Editing a minibinder against a Calditrichota NUDIX hydrolase

A methionine near the start of a helix stood out at this site, with nonpolar strand residues and proline-bearing loops nearby. The target was a NUDIX hydrolase from Calditrichota, possibly a single domain of it, and the binder was a 72-residue minibinder. All structures and outcomes here were computed, and none was checked by experiment.

Target sequence: MLNKHFPQVAVGAIIFKDEKILLVKRANAPAKGVWAVPGGKIKPGESMKNALKREILEETNLEIEVGEAVLVFDVIEYGENAELLFHYVIIDFECTVTGGSIKAGDDAADVRWVSEEEVGELKMSEKTKELLKNKYSFGL

Starting binder: MTIEDVKNDPKYTLLEEFSLKSDGTDYKAARFRYDDPDSDDPEDKYTVLYLFKQDANGEYNVVVEAKIYINQ

Predicted complex (target, then binder):
């Protein structure tokens, strides 16, 4: 039987430390080359919080505590023939670092602590920029 | 279909639920186990995450259904 592939749910972590936010540059589709909060897809049988802990460890080598969900948005991409390539619903959670030392994982092109002054210069989703500005007064 | 419709359906078992506000809109996300005891179709047994959006009447209606099959 064909799997139902979309929409799929992914989780992201909003992590602040020393007045910087942790961002990753996407190495793969969807949104390749776009900076985003770290995260990824939920596996079968996995809770959203455990998926987030797993993805953050894989991508950044950090251990985290997962707090409240604060943002939901779509990432939708169509191909040249109007075929649906991706539809993710992304849920972002506030998280705090509890351990580890930052190191980019295999599926991230880059991992950075990004200052408020730098964040406006990065290519990232408008929903994430709006959240940072409106809820956290970050980036203006 | 509302979150209460799903919670009251015996084929669904609530596994986790949380609330969030996004862009001024109230949502609930809830993960359920679905199991139809009258079906032997393996696609009638799965974990599903629903996202519910609050409407003007205060009811939470499904806006996203994401099925996660238990095995491969």
């Amino acid at each position: 039987m064909l799997n139902k592939h979309f929409p799929q749910v992914a989780v992201g972590a909003i992590i602040f430390k020393d007045e910087k936010i942790l961002l990753v540059k996407r190495a793969n589709a969807p949104a390749k080359g776009v900076w985003a909060v770290p995260g990824g897809k939920i596996k079968p049988g996995e809770s959203m919080k455990n998926a987030l802990k797993r993805e953050i460890l894989e991508e950044t080598n950090l251990e985290i505590e997962v707090g409240e969900a604060v943002l939901v948005f779509d990432v939708i991409e169509y191909g040249e023939n109007a075929e649906l390539l991706f539809h993710y619903v992304i849920i972002d959670f506030e998280c705090t670092v509890t351990g580890g030392s930052i190191k980019a994982g295999d599926d991230a092109a880059d991992v950075r602590w990004v200052s408020e002054e730098e964040v406006g210069e990065l290519k990232m989703s408008e929903k994430t920029k709006e959240l940072l500005k409106n809820k956290y007064s970050f980036g203006l | 279909m509302t979150i209460e419709d799903v919670k009251n359906d015996p084929k669904y078992t609530l596994l986790e639920e949380f609330s969030l506000k996004s862009d001024g809109t109230d949502y609930k996300a809830a993960r359920f186990r679905y199991d139809d005891p009258d079906s032997d179709d393996p696609e009638d047994k799965y974990t599903v995450l629903y996202l519910f959006k609050q409407d003007a009447n205060g009811e939470y209606n499904v806006v996203v259904e994401a099925k996660i099959y238990i095995n491969q």

Each candidate was made from the best design so far, the incumbent, and compared with it. The starting binder could not be placed on the target with confidence.

Candidate 1. With E16->N, the binder's engagement with the target was predicted to be impaired. The edit exchanged an acid for a shorter, neutral amide in the binder's first strand. Neither version had a reliable placement, so contacts could not explain the difference. The starting design remained the incumbent.

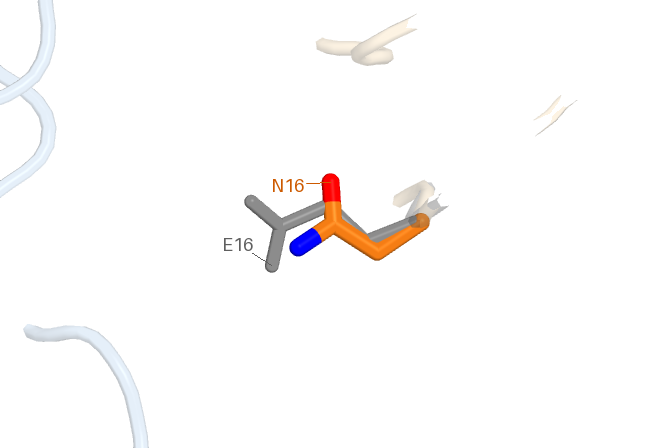
E16->N, with the old binder laid onto the new pose and no target residue near enough to draw; close-ups show old side chains in gray, new ones in orange and target residues in blue. Here and below, any dashes link polar atoms that lie close in one sampled model; the text follows the consensus of the predictions, so the two can differ.

Candidate 2. The predicted affinity conferred by F18->V far exceeded that of the incumbent. The binder now settled into a defined position, with V18, in its first strand, against target M48 and F93. Valine is compact and suits a strand, and it plausibly fitted a hydrophobic spot too tight for a phenyl ring. This became the incumbent.

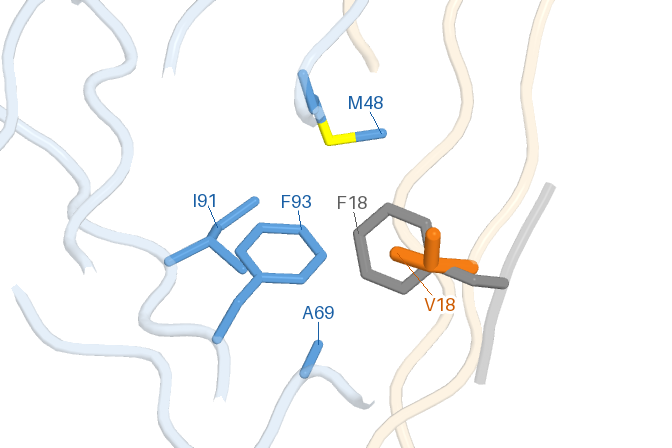
F18->V, with target M48, A69, I91 and F93.

Candidate 3. As a variant of the incumbent, E16->R/N71->A/Q72->M was a much weaker binder in the model. Binder E16 had lain against target S47 and M48 and hydrogen-bonded to the M48 backbone, whereas N71 and Q72, in the terminal loop, had made no lasting contact. The variant had no dependable placement. Charge reversal at 16 was the likeliest cause, though it was not isolated. The edits were dropped.

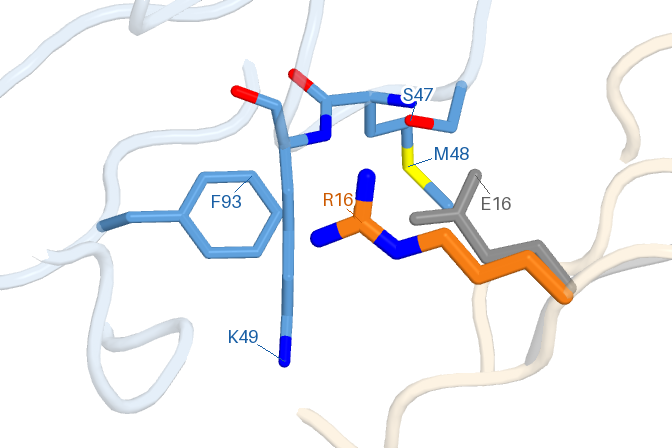
E16->R, laid onto the earlier design's pose, with target S47, M48, K49 and F93.

Candidate 4. L20->H/A29->L/L49->V greatly weakened predicted binding. The edits touched the binder's first three strands, where L20 had met target A69, L71 and V72, A29 had met M48, and L49 had met V9 and M48. Afterwards the docking became uncertain. A polar ring in a hydrophobic patch, added bulk beside M48 or shorter reach at 49 could each have contributed. The incumbent stayed.

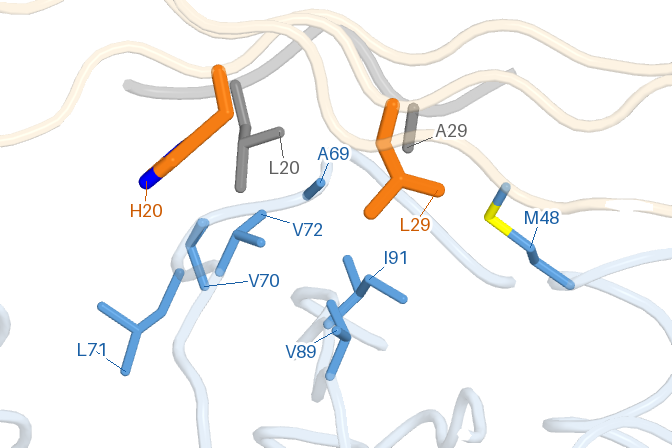
L20->H/A29->L, with target M48, A69, V70, L71, V72, V89 and I91.

Candidate 5. Next came V18->F/A29->Q/R31->H, which was predicted to hurt binding badly. The model could no longer place the binder reliably. Restoring F18 undid the earlier gain and may have been enough by itself. Glutamine also put a larger, polar group where A29 had touched target M48. Histidine replaced the second-strand arginine that had contacted target S47 and hydrogen-bonded to the E46 backbone. None was kept.

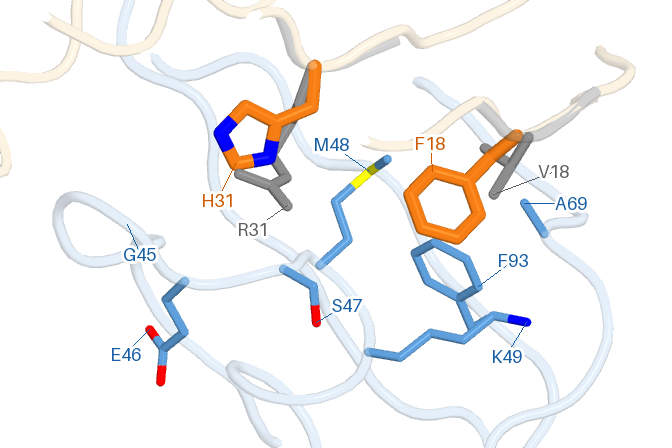
R31->H/V18->F, laid onto the earlier design's pose, with target E46, S47, M48, A69 and F93 among the residues drawn.

Candidate 6. Once the binder took on E16->Q/V64->L/I68->S, its modelled engagement was severely impaired. No trustworthy arrangement remained. Glutamine kept the length of E16 but removed its charge. Binder V64, in the fourth strand, had rested on target P7 and V89, and loop residue I68 had covered I42 and P44, a nonpolar surface that serine would be expected to suit poorly. The effects could not be separated, and the edits were discarded.

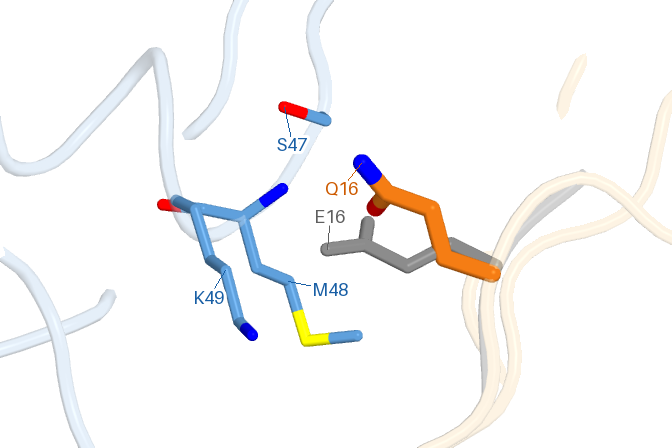
E16->Q, laid onto the earlier design's pose, with target S47, M48 and K49.

Candidate 7. The computed affinity conferred by E16->A/V18->L/I68->S trailed the incumbent's by a wide margin. Again the placement was uncertain. Alanine had no side-chain group to bond with the target M48 backbone, leucine added bulk against M48 and F93, and serine gave up nonpolar cover for I42 and P44. Any of these might have mattered, and the incumbent held.

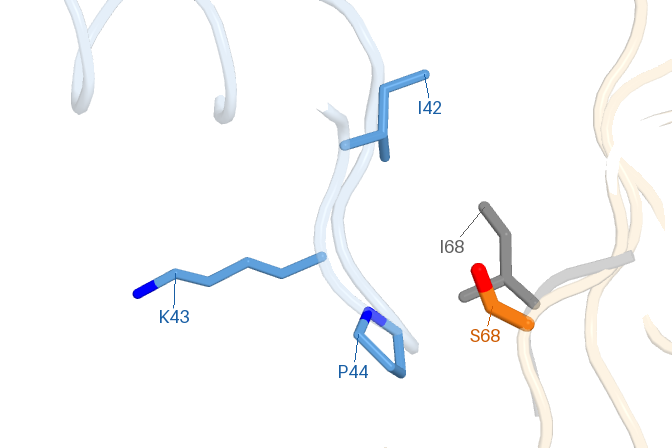
I68->S, laid onto the earlier design's pose, with target I42, K43 and P44.

Candidate 8. As a variant of the incumbent, E16->S was predicted to be a far weaker binder. This edit alone left the binder without a clear position. Target M48 lies at the start of a helix, where exposed backbone NH groups favor a negatively charged acceptor. Serine, short and neutral, probably could not replace the carboxylate there. E16 was retained.

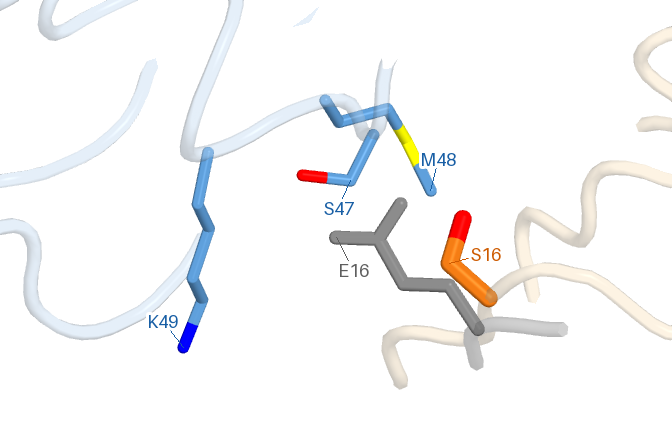
E16->S, with target S47, M48 and K49.

Candidate 9. V64->I strengthened predicted binding. Binder V64 had touched target P7 and V89; I64 kept V89, while nearby binder A66 took up the contact with P7. Isoleucine preserves valine's strand-friendly branching and adds one carbon, which may have improved the fit against the target's sheet. This became the incumbent.

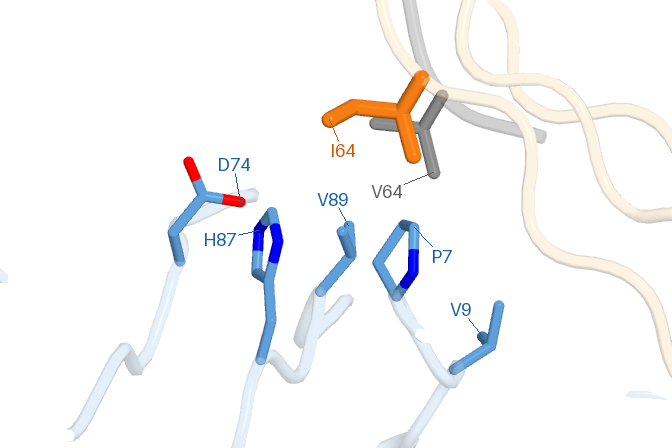
V64->I, with target P7, V9, D74, H87 and V89.

Candidate 10. Then came E16->D/I68->M, which left predicted binding about the same. Binder D16 kept the contact with target S47 and the hydrogen bond to the M48 backbone, but no longer lay against M48 itself. M68 covered I42 and P44 as isoleucine had, and binder R31 lost its contact with S47. The result suggested that acidity at 16 and nonpolar character at 68 mattered more than exact shape. The incumbent was unchanged.

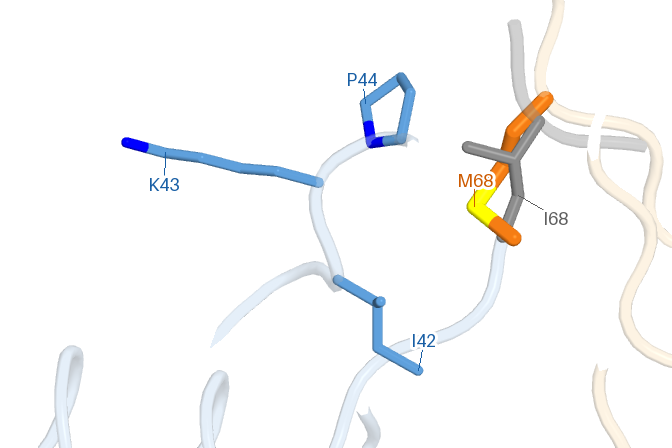
I68->M, with target I42, K43 and P44.

Candidate 11. When the binder took on E16->D/P37->K/L49->F, its predicted engagement was enhanced. In the third strand, L49 had met target V9 and M48, whereas F49 met V9 and I91. D16 again held S47 and the M48 backbone, and loop position 37 made no stable contact before or after. Binder R31 lost S47, and I68 lost I42. The ring's reach to I91 was a plausible source of the gain, but this candidate could not establish it. All three edits were carried forward.

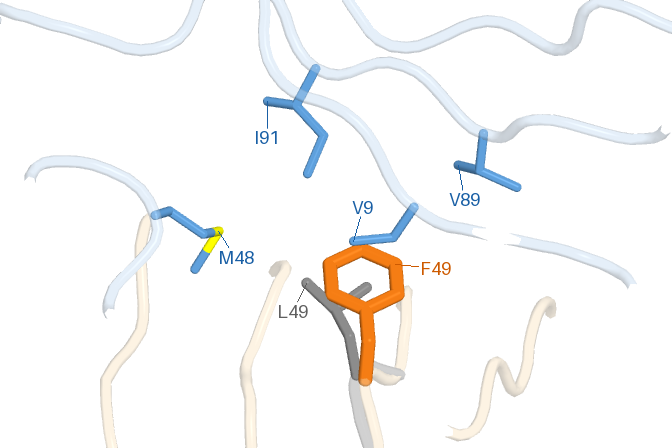
L49->F, with target V9, M48, V89 and I91.

Candidate 12. The modelled affinity conferred by R31->Q/A66->M fell far below the incumbent's. Binder Q31 preserved the hydrogen bond to the target E46 backbone. M66 extended alanine's contact with P7 to Q8, V9 and V89, and binder A29 gained contact with M48. These contacts did not explain the loss, although crowding at 66 or the missing charge at 31 was possible. Both edits were set aside.

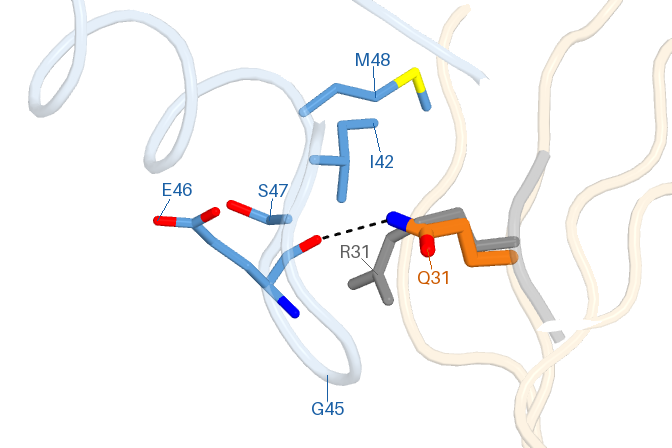
R31->Q, with target I42, G45, E46, S47 and M48.

Candidate 13. As a variant of the incumbent, F49->L was a weaker binder in the prediction. Leucine kept target V9 and returned to M48, but gave up I91. This single reversal showed that phenylalanine contributed in its own right, probably by filling more of the hydrophobic space over the target's strands. F49 stayed.

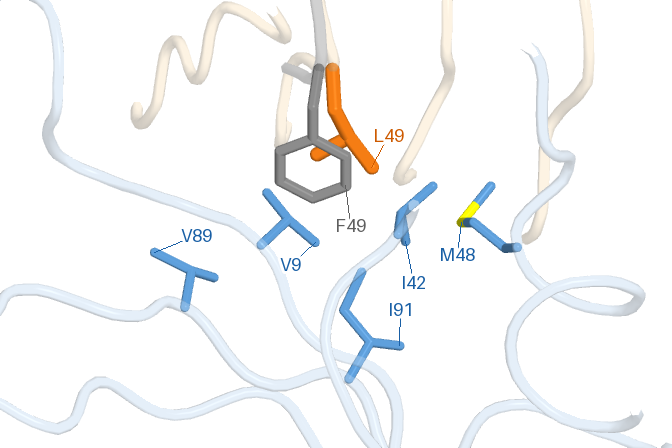
F49->L, with target V9, I42, M48, V89 and I91.

Candidate 14. A29->I/Y69->N sharply weakened computed binding. Binder A29 had only grazed target M48 and I91, and I29 pressed on both. Loop residue Y69 had rested on target H5, whereas N69 merely brushed P44. Binder F49 gained V89, but V18 lost F93, and both L20 and S22 lost L71. Bulk at 29 may have levered the first strand away, though losing the ring at 69 could also have mattered. Neither edit was kept.

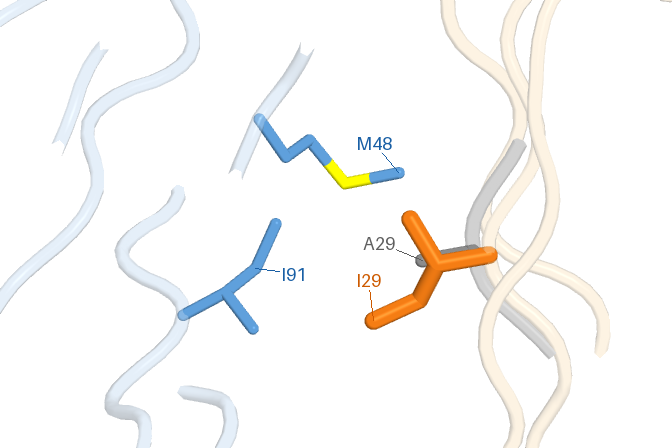
A29->I, with target M48 and I91.

Candidate 15. The next pair was K21->F/L51->I, which hurt predicted binding considerably. Binder position 21 only skimmed target V70 with either side chain. In the third strand, L51 had met target V72, whereas I51 met V89 instead. Binder F49 gained M48, and S22 lost L71. The altered branching at 51 may have loosened the hold on the target's L71 and V72, but it was not tested alone. The incumbent remained.

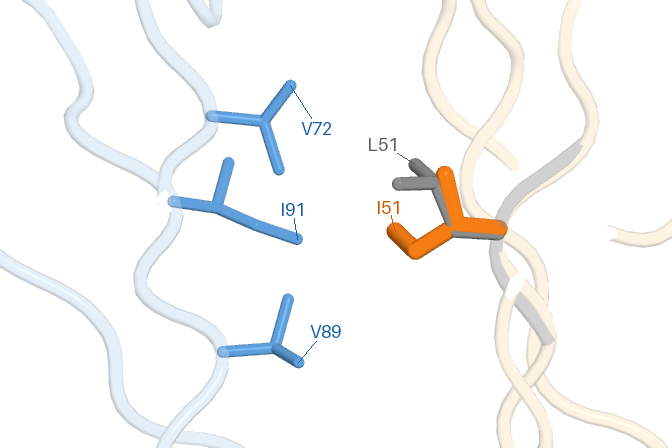
L51->I, with target V72, V89 and I91.

Candidate 16. With K67->I/Y69->W, the binder's engagement was predicted to be roughly preserved. Binder K67, in the fourth strand, had made only glancing contact with target P7, and I67 made none that persisted. W69 lay against H5 as tyrosine had, while binder I68 picked up I42 and K43. A larger aromatic ring thus seemed acceptable beside H5. The edits were not adopted.

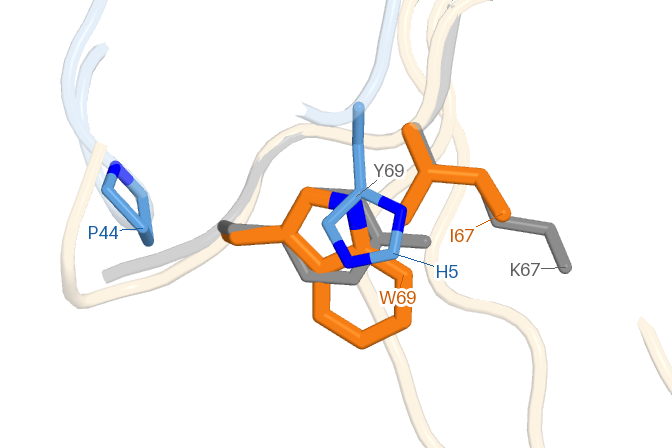
Y69->W/K67->I, with target H5 and P44.

Candidate 17. The predicted affinity conferred by L20->I/I70->A exceeded the incumbent's. Binder I20 kept leucine's contacts with target A69, L71 and V72 and added V70 and I91. In the terminal loop, A70 sat against target P44, which isoleucine had hardly reached, and binder A29 gained M48. Better nonpolar fit in the strand and closer approach of the loop were both plausible, so neither edit could take sole credit. Both entered the incumbent.

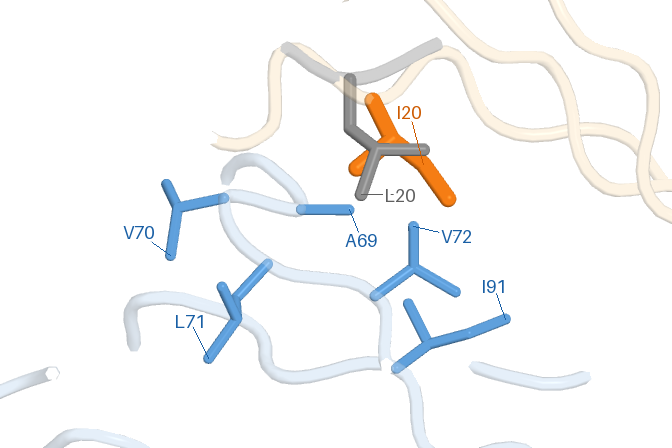
L20->I, with target A69, V70, L71, V72 and I91.

Candidate 18. As a variant of the incumbent, D23->E/Y69->F was modelled as an about equally effective binder. Loop residue D23 had scarcely touched target L71. The longer E23 lay against it and formed a salt bridge with K127, but also approached the like-charged E130, which may have offset the benefit. F69 kept target H5, suggesting that the tyrosine hydroxyl was dispensable, while binder I20 lost V70. The incumbent stayed.

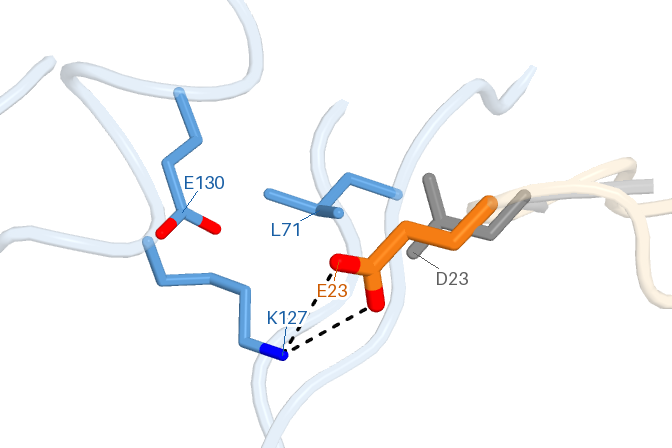
D23->E, with target L71, K127 and E130.

Candidate 19. V18->M/F49->I greatly weakened predicted binding. Binder M18 still met target M48 and F93. F49 had by now spanned V9, M48 and I91, whereas I49 met V9 and I42. Binder I64 gained P7 and A66 gained Q8, but I20 lost V70, and D16 lost both S47 and its hydrogen bond to the M48 backbone. Extra length at 18 or the missing ring at 49 may have shifted the binder off that polar anchor. Both edits were rejected.

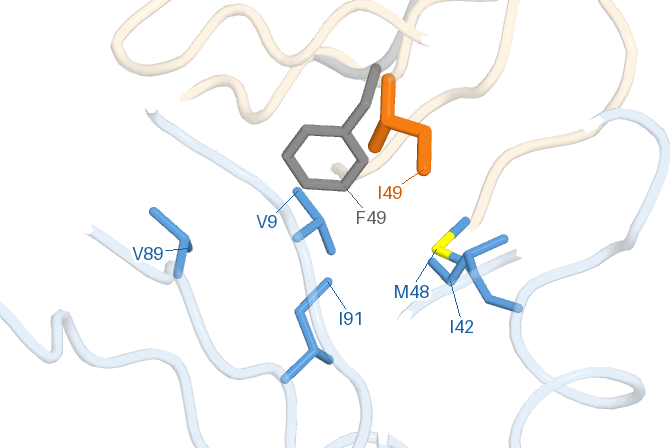
F49->I, with target V9, I42, M48, V89 and I91.

The best design overall was candidate 17, carrying E16->D/F18->V/L20->I/P37->K/L49->F/V64->I/I70->A. It had a confidently modelled interface and was predicted to bind far better than the starting design.

Final binder: MTIEDVKNDPKYTLLDEVSIKSDGTDYKAARFRYDDKDSDDPEDKYTVFYLFKQDANGEYNVVIEAKIYANQ

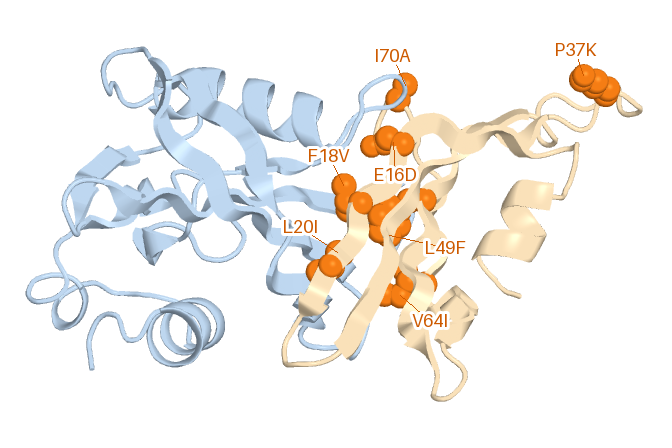
The whole final complex, with the target in pale blue, the binder in pale orange and side chains that differ from the start as orange spheres.

For this target, the predictions favored a closely fitted hydrophobic sheet with an acidic anchor at its edge. The anchor was aspartate or glutamate at binder position 16, hydrogen-bonded to the target M48 backbone. The core favored compact valine at 18 against M48 and F93, isoleucine at 20 along A69 to V72, phenylalanine at 49 over V9, M48 and I91, and isoleucine at 64 against V89.

Around that core, the best model had binder S22 and R31 bonding to the backbones of target V72 and E46, Y27 and L51 against V72, and small alanines at 29, 66 and 70 against M48, P7 and P44. The terminal loop appeared to suit a nonpolar side chain at 68, by target I42 and P44, and an aromatic ring at 69, by H5.

The predictions argued against removing the acid at 16, placing phenylalanine at 18 or giving up the ring at 49. Other large side chains at 18, bulk at 29 or 66, and small polar residues at 68 or 69 also looked unfavorable, though they were seen only alongside other edits. Added contacts, including a salt bridge to target K127, did not by themselves ensure better predicted binding.